# Side-chain edits in a minibinder against dUTPase

An exposed methionine on a strand of deoxyuridine 5'-triphosphate nucleotidohydrolase (dUTPase) marked the site contacted by an 89-residue helical minibinder. All structures and outcomes described here were model predictions, and none was measured experimentally.

Target sequence: MNNSNSQTIVKVKCLTPTAQIPKYEHPGDSGADLVAITEHTLKPMQWFAISTGISVEVPLGYEIQVRPRSGLASKNGITVLNTPGTIDSGYRGEIKVILLNLGPENFKITPGMKIAQLVIAPVVKGIFQEVDELSWSQRGSKGFGSTGIIDVDG

Starting binder sequence: GMRELARRVVEFLRRDLEAMRREARGQPAPIRIFERSAERVIRSIREALVGGKLRAALSSEDEYTAAAVGYIRKFLRENGMSFEEVVAQ

Structure prediction before any mutation:
Amino acid sequence: MNNSNSQTIVKVKCLTPTAQIPKYEHPGDSGADLVAITEHTLKPMQWFAISTGISVEVPLGYEIQVRPRSGLASKNGITVLNTPGTIDSGYRGEIKVILLNLGPENFKITPGMKIAQLVIAPVVKGIFQEVDELSWSQRGSKGFGSTGIIDVDG
Amino acid sequence: GMRELARRVVEFLRRDLEAMRREARGQPAPIRIFERSAERVIRSIREALVGGKLRAALSSEDEYTAAAVGYIRKFLRENGMSFEEVVAQ
Repeated sequence: MNNSNSQTIVKVKCLTPTAQIPKYEHPGDSGADLVAITEHTLKPMQWFAISTGISVEVPLGYEIQVRPRSGLASKNGITVLNTPGTIDSGYRGEIKVILLNLGPENFKITPGMKIAQLVIAPVVKGIFQEVDELSWSQRGSKGFGSTGIIDVDG
Repeated sequence: GMRELARRVVEFLRRDLEAMRREARGQPAPIRIFERSAERVIRSIREALVGGKLRAALSSEDEYTAAAVGYIRKFLRENGMSFEEVVAQ
């Protein structure tokens, strides 16, 4: 069911014949799988940029975030260095996933392995306006104050 | 006791950390995030051993906790110590 406000087209260029287009594995998944096209063994505490063989064009107003794949995280202690790895609308280089092995054992990456997830998120650019005062908020008189002091009276 | 064990496991981890720092020297790496990630694993090791949370850590979905358990297991194995006995404490 298409909704023009909730979906966006992300153009994908395959840089090699073995590259795979990101796919959502389950209904409702927020992330699509990123797949390695190379082999690499990560030693403990080693990080390395793993090639996916794709580049993307994300529309203005959106970014792509590269996030850890939960199975690799919970089982092997593998994370994405710089998570969420942000890819802005102007980037046209190959998507590389910087994996970090936080665990004590070698972890082997093989071509075809799902190594991260790709999440598409809207990005709002702020216009920063300096002010002398911030507006009153109803919460500011209850619970934790904006001064950072814990209100012991509640 | 568990405080001394935690110190030894952390030192065991720091050998891997130092090896990677030497290998990464001069590379444009996001060093601050790497340091924070390693420190989170160290904190998880201490929580598991000193904080008595090792059993709960076994079912964690968090990569830092999983890494911490991994280091505890490997350290105990390499030193001829029983992981199961430490979990039971």

In the starting complex, binder helix 1 lay against that methionine, M45, and the adjacent P44. Helix 2 covered target W47, L81, L100 and L102, while helix 4 reached from target A73 and T79 to the loop spanning L102 to E105.

## P30→V and M81→L

Together, P30→V and M81→L made predicted binding stronger than that of the starting binder. On helix 2, P30 had rested against target L81, whereas V30 met W47. Further along the helix, binder S37 gained contact with target L102 as V41 drew away from it. Binder position 81, in a loop, had no persistent target contact in either form. Valine plausibly suited the tryptophan ring, but neither edit was tested alone. This became the working design.

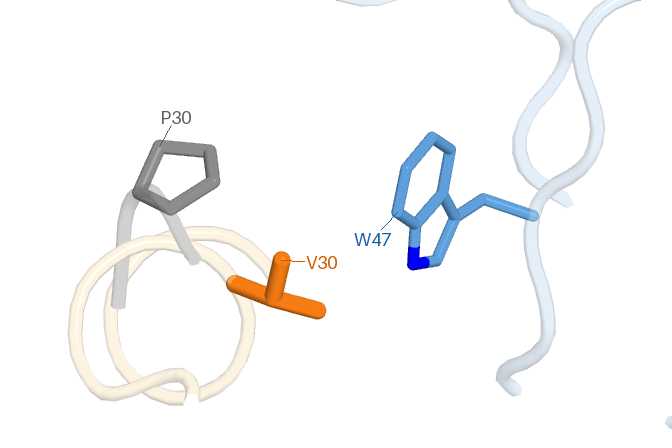
P30→V beside target W47, with the old binder laid onto the new pose, the old side chain in gray, the new one in orange and target residues in blue. These views use one predicted model apiece and draw its polar contacts as dashes; the text follows the consensus of the predictions, so the two can differ.

## R32→H

Introducing R32→H left predicted affinity about the same. Neither arginine nor histidine at this helix 2 position engaged the target consistently, so the positive charge probably contributed little to the interface. The working design kept R32.

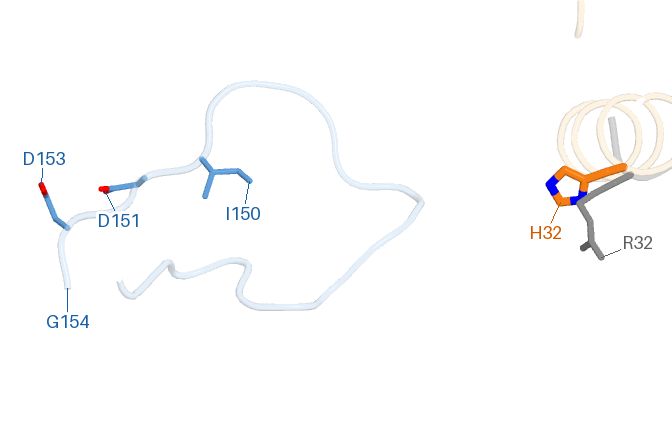
R32→H with target I150, D151, D153 and G154.

## P28→N and Y71→L

The model indicated that P28→N with Y71→L greatly weakened the interface. The variant could not be placed reliably on the target. In the working design, Y71 on helix 4 had spanned target M45, G103 and P104, while P28 on helix 2 had no lasting contact. Leucine may have been too short to replace the aromatic ring, although an effect of N28 could not be excluded. Neither edit was kept.

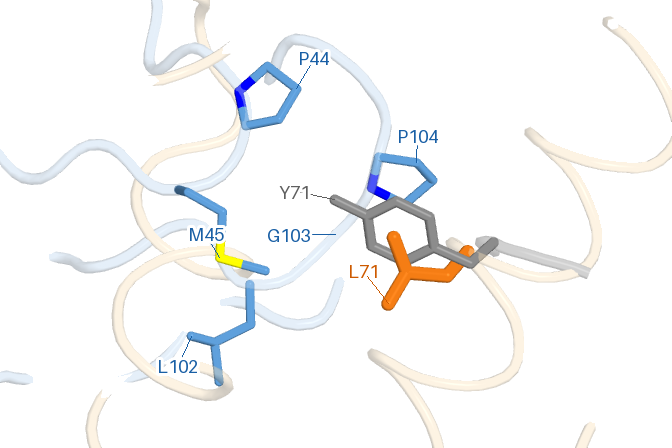
Y71→L laid onto the earlier pose, with target P44, M45, L102, G103 and P104.

## D16→P and D62→L

D16→P and D62→L made predicted binding much weaker, leaving no dependable bound arrangement. D16 on helix 1 had lain against target P44, and the binder's loop residue D62 had only grazed target A73 and S74. Proline lacks the backbone amide hydrogen that a helix uses, so it may have distorted helix 1, but its effect was not separated from that of L62. Both edits were discarded.

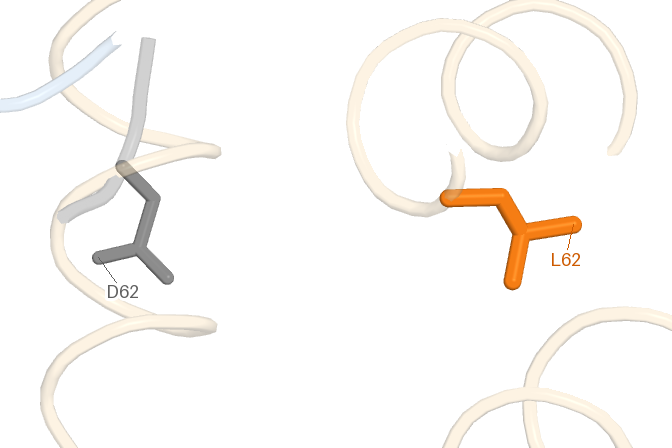
D62→L laid onto the earlier pose, with no target residue near enough to be drawn.

## P28→L and V41→W

Introducing P28→L and V41→W into helix 2 sharply decreased predicted affinity, and the binder's placement became uncertain. P28 had made no regular contact, and V41 had lightly touched target L102. A tryptophan might not have fitted the space occupied by valine, though the proline replacement could also have mattered. The working design was unchanged.

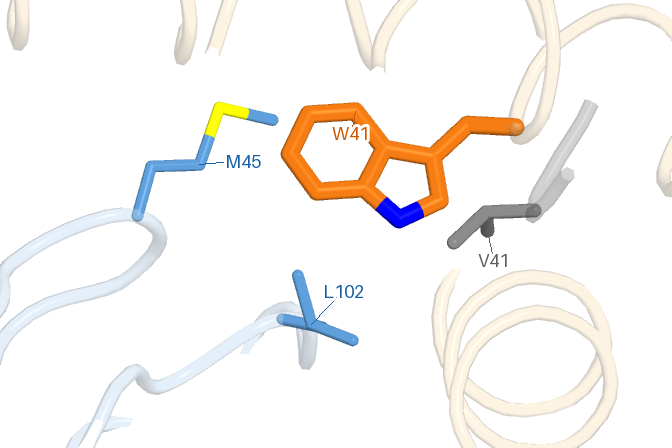
V41→W with target M45 and L102.

## R32→Q and F34→D

According to the model, R32→Q with F34→D severely weakened the interface, and no credible complex emerged. On helix 2, F34 had contacted target M45, Q46, W47, L100 and L102, whereas R32 had no stable partner. Burying a carboxylate against this largely nonpolar patch would be costly. That chemistry, and the earlier tolerance of histidine at position 32, made aspartate the likelier cause without isolating it. Neither edit was retained.

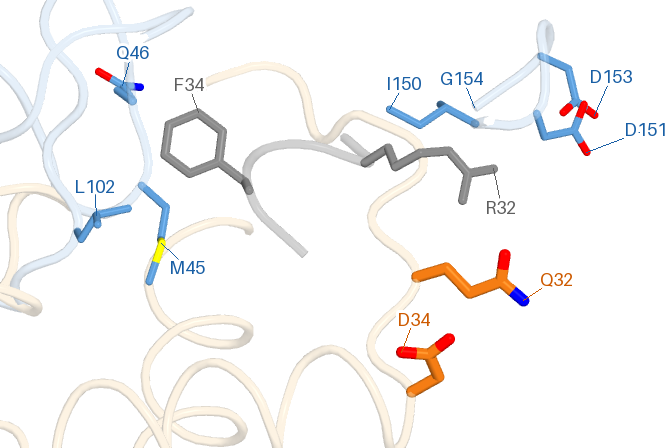
F34→D and R32→Q laid onto the earlier pose, with target residues including M45, Q46, L102 and I150.

## E63→P and E85→Y

E63→P and E85→Y made no appreciable difference to predicted binding. At the start of helix 4, E63 had contacted target A73, G77 and T79 and hydrogen-bonded to T79. P63 kept the packing against A73 and T79 only, while binder E23 gained a hydrogen bond to target Q46. Position 85, on helix 5, engaged the target in neither form. The bond to T79 thus appeared dispensable, and proline is often tolerated in a helix's first turn. The edits were not carried forward.

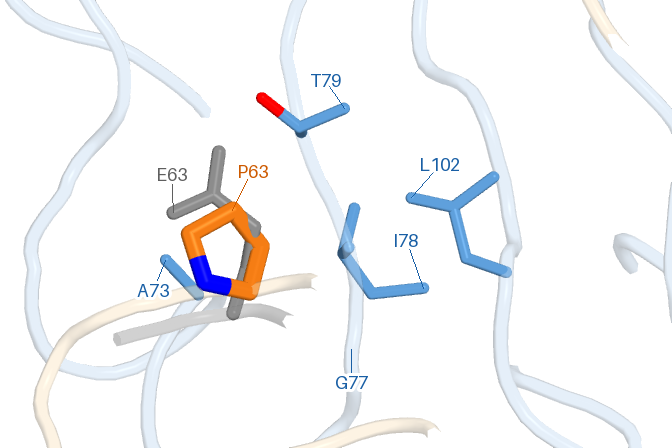
E63→P with target A73, G77, I78, T79 and L102.

## S37→K and E63→V

Introducing S37→K and E63→V increased predicted affinity. On helix 2, S37 had reached only target L102, whereas K37 also lay against L100, probably using the hydrocarbon part of its longer side chain. V63 preserved the contacts with target A73, G77 and T79 without the hydrogen bond, and may have avoided the cost of partly burying a charge. The gain could not be assigned to either edit, and both entered the working design.

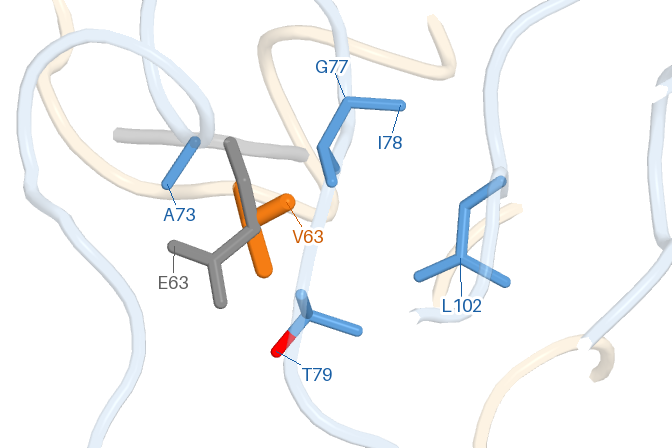
E63→V with target A73, G77, I78, T79 and L102.

## V63→L and K74→G

In the model, V63→L with K74→G greatly weakened the interface, and the binder had no well-defined position. V63 had sat against target A73, G77 and T79. Further along helix 4, K74 had contacted target P104 and E105 and hydrogen-bonded to the P104 backbone. Glycine could supply none of these side-chain interactions and tends to loosen helices, while leucine may have crowded position 63. Both edits were dropped.

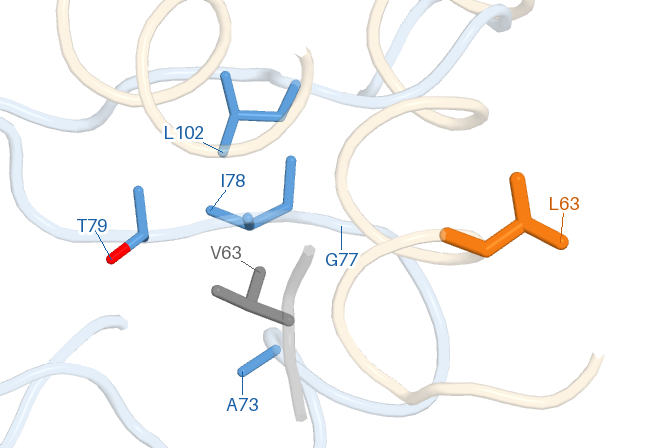
V63→L laid onto the earlier pose, with target A73, G77, I78, T79 and L102.

## V41→L and A48→G

V41→L and A48→G, both on helix 2, made predicted binding weaker. V41 had skimmed target L102, and L41 added only a marginal touch on M45, while binder V63 gained contact with L102. Position 48 had no persistent target contact before or after. The contacts did not explain the loss, although glycine may have destabilized the helix. The working design stayed as it was.

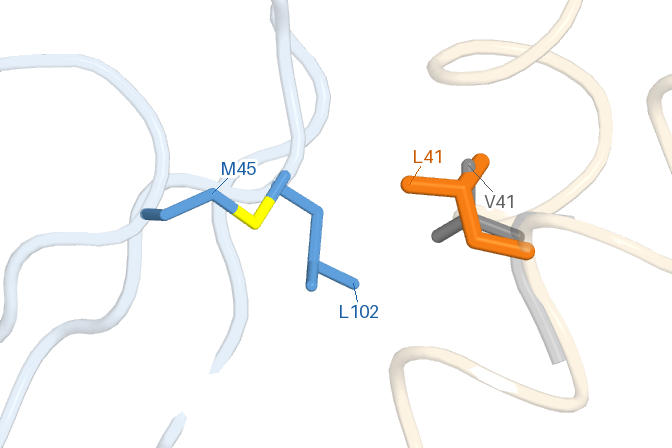
V41→L with target M45 and L102.

## D16→E

Introducing D16→E into helix 1 greatly decreased predicted affinity. D16 had fitted against target P44 and M45, but E16 held neither contact. The losses extended to helix 2, where F34 left target W47 and K37 left target L100. Because glutamate keeps the charge and adds just one methylene group, the position appeared to depend on aspartate's compact shape. D16 was retained.

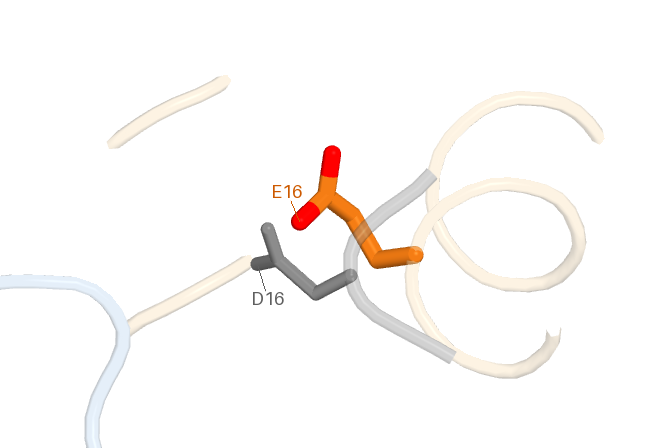
D16→E with the old binder laid onto the new pose and no target residue near enough to be drawn.

## K37→H and G70→A

The model found that K37→H with G70→A weakened the interface by a large margin. H37 kept lysine's contact with target L100 but lost L102, and binder A24 separated from target W47. On helix 4, A70 pressed against target P104, which glycine had only brushed. The added methyl group may have held the helix away, or the rigid imidazole may have followed the leucines less well than lysine. Neither edit was adopted.

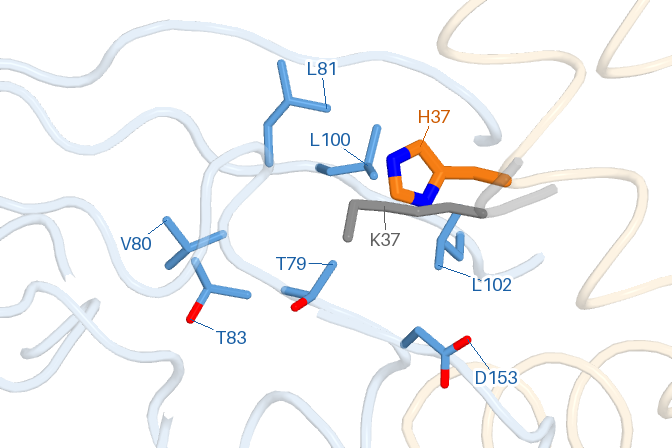
K37→H with target residues including T79, L81, L100 and L102.

## E23→S

E23→S left predicted binding essentially no different. Glutamate and serine at this helix 1 position both made only glancing contact with target Q46, suggesting that neither length nor charge mattered much there in this design. The working design kept E23.

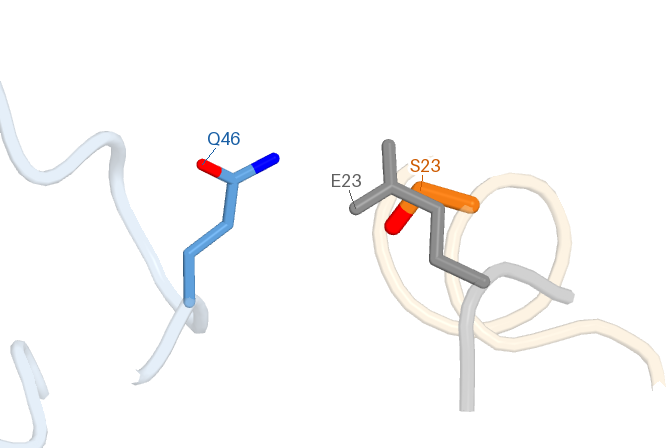
E23→S with target Q46.

## V63→F

Introducing V63→F sharply decreased predicted affinity. Phenylalanine retained target A73 and T79, lost G77 and reached L102, while binder E23 formed a hydrogen bond to target Q46. These new contacts did not compensate. The ring was probably too bulky to let the start of helix 4 sit as it had with valine, and V63 was kept.

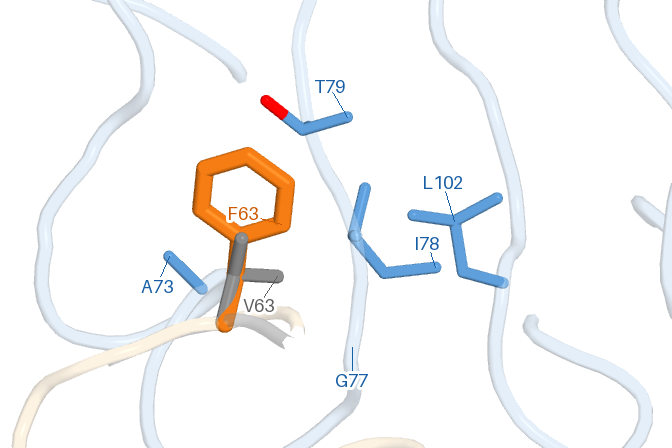
V63→F with target A73, G77, I78, T79 and L102.

## D16→I and M20→N

The model indicated that D16→I with M20→N severely weakened the interface, and it gave no trustworthy placement. Both helix 1 residues had contacted target M45, with D16 also meeting P44. Asparagine replaced a flexible nonpolar partner for M45 with a short polar one, and isoleucine altered a position already sensitive to shape. Either could have been responsible, and both were discarded.

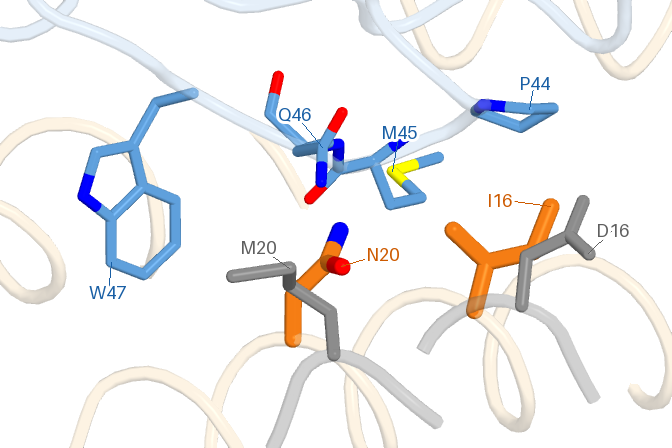
M20→N and D16→I laid onto the earlier pose, with target P44, M45, Q46 and W47.

## Y64→H and Y71→M

Y64→H and Y71→M, both on helix 4, made predicted binding much weaker. H64 scarcely reached target L102, which Y64 had covered, and M71 kept target P104 but lost M45 and G103. Elsewhere, binder D16 lost target P44 and V63 gained L102. The broad tyrosine rings seemed to provide coverage that the replacements could not, although their separate contributions were unresolved. Both tyrosines stayed.

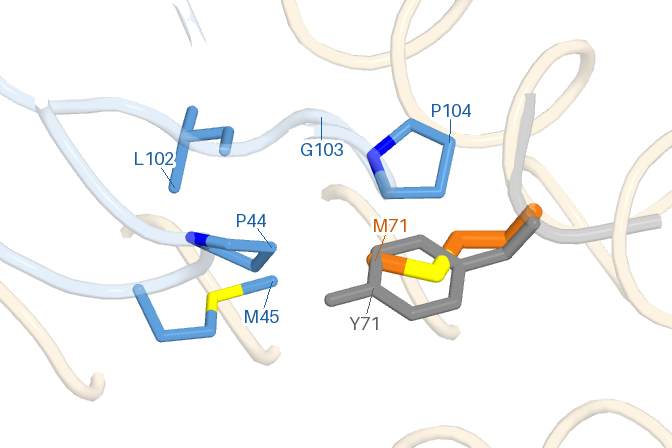
Y71→M with target P44, M45, L102, G103 and P104.

## Y71→I

Introducing Y71→I alone greatly decreased predicted affinity. Tyrosine had bridged target M45 and the G103 and P104 loop, whereas the isoleucine variant could not be positioned with confidence. This design isolated the importance of position 71 and agreed with those containing leucine or methionine there. Nonpolar character was apparently insufficient without tyrosine's reach and flat ring. The edit was rejected.

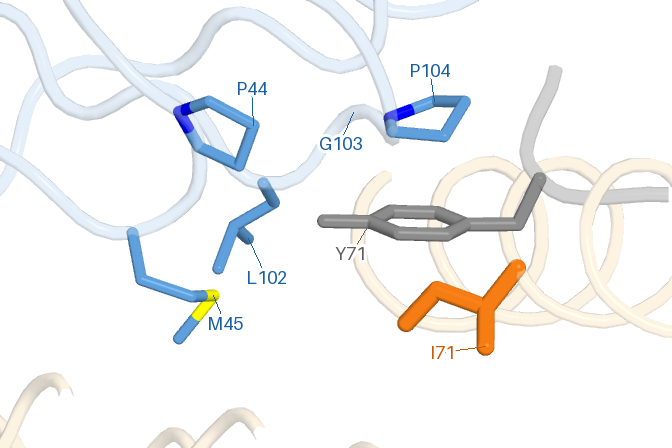
Y71→I with target P44, M45, L102, G103 and P104.

## F34→V

In the model, F34→V strengthened the interface. F34 had contacted target M45, W47 and L100, and V34 kept the latter two. Binder A38 gained contact with M45 as D16 lost it, and binder E23 formed a salt bridge with target K43. A smaller side chain that remained nonpolar, unlike the earlier aspartate, may have allowed the helices to settle more closely. The edit joined the working design.

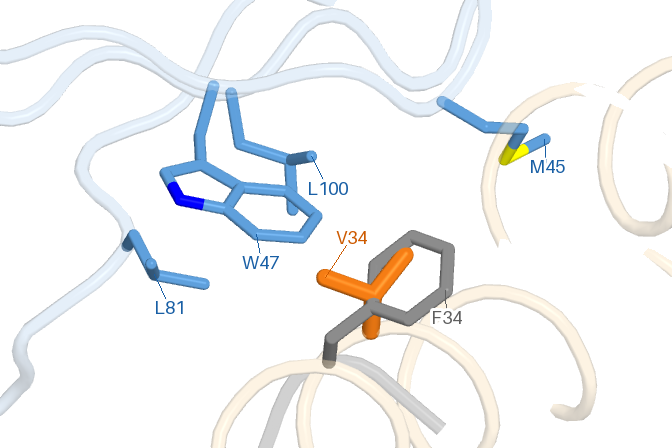
F34→V with target M45, W47, L81 and L100.

## P30→V, F34→V, S37→K, E63→V and M81→L combined

The design carrying these five edits ranked best overall, with predicted binding far stronger than that of the starting binder and a confidently modelled interface.

Final binder sequence: GMRELARRVVEFLRRDLEAMRREARGQPAVIRIVERKAERVIRSIREALVGGKLRAALSSEDVYTAAAVGYIRKFLRENGLSFEEVVAQ

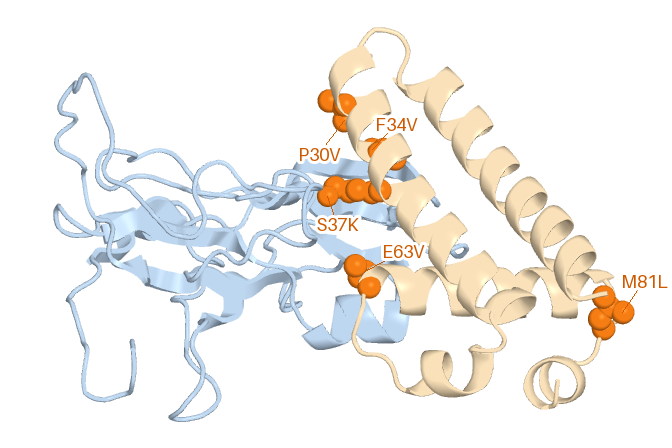
The final complex, with the target in pale blue, the binder in pale orange and the side chains that differ from the start as orange spheres.

## What the predictions favored

The predictions favored close, mostly nonpolar coverage of target M45, W47, L100 and L102. Binder L13, L17, M20, A38 and Y71 surrounded M45, while M20, A24 and the compact valines at 30 and 34 met W47. The long side chain of binder K37 spanned both target leucines, with V41, Y64 and A67 also covering L102. Polar interactions lay at the edge, where binder K74 hydrogen-bonded to the target P104 backbone, K74 and R77 paired with target E105, and E23 paired with target K43.

Single edits gave the clearest preferences: tyrosine over isoleucine at binder position 71, aspartate over glutamate at 16, and valine over phenylalanine at both 34 and 63. Paired edits suggested, less directly, avoiding a negative charge at 34, a short polar residue at 20, histidine at 37 or 64, added bulk at 41 or 70, and glycine at 48 or 74. Overall, the predictions favored side chains sized to their positions, and a larger residue or an extra contact did not by itself improve a design.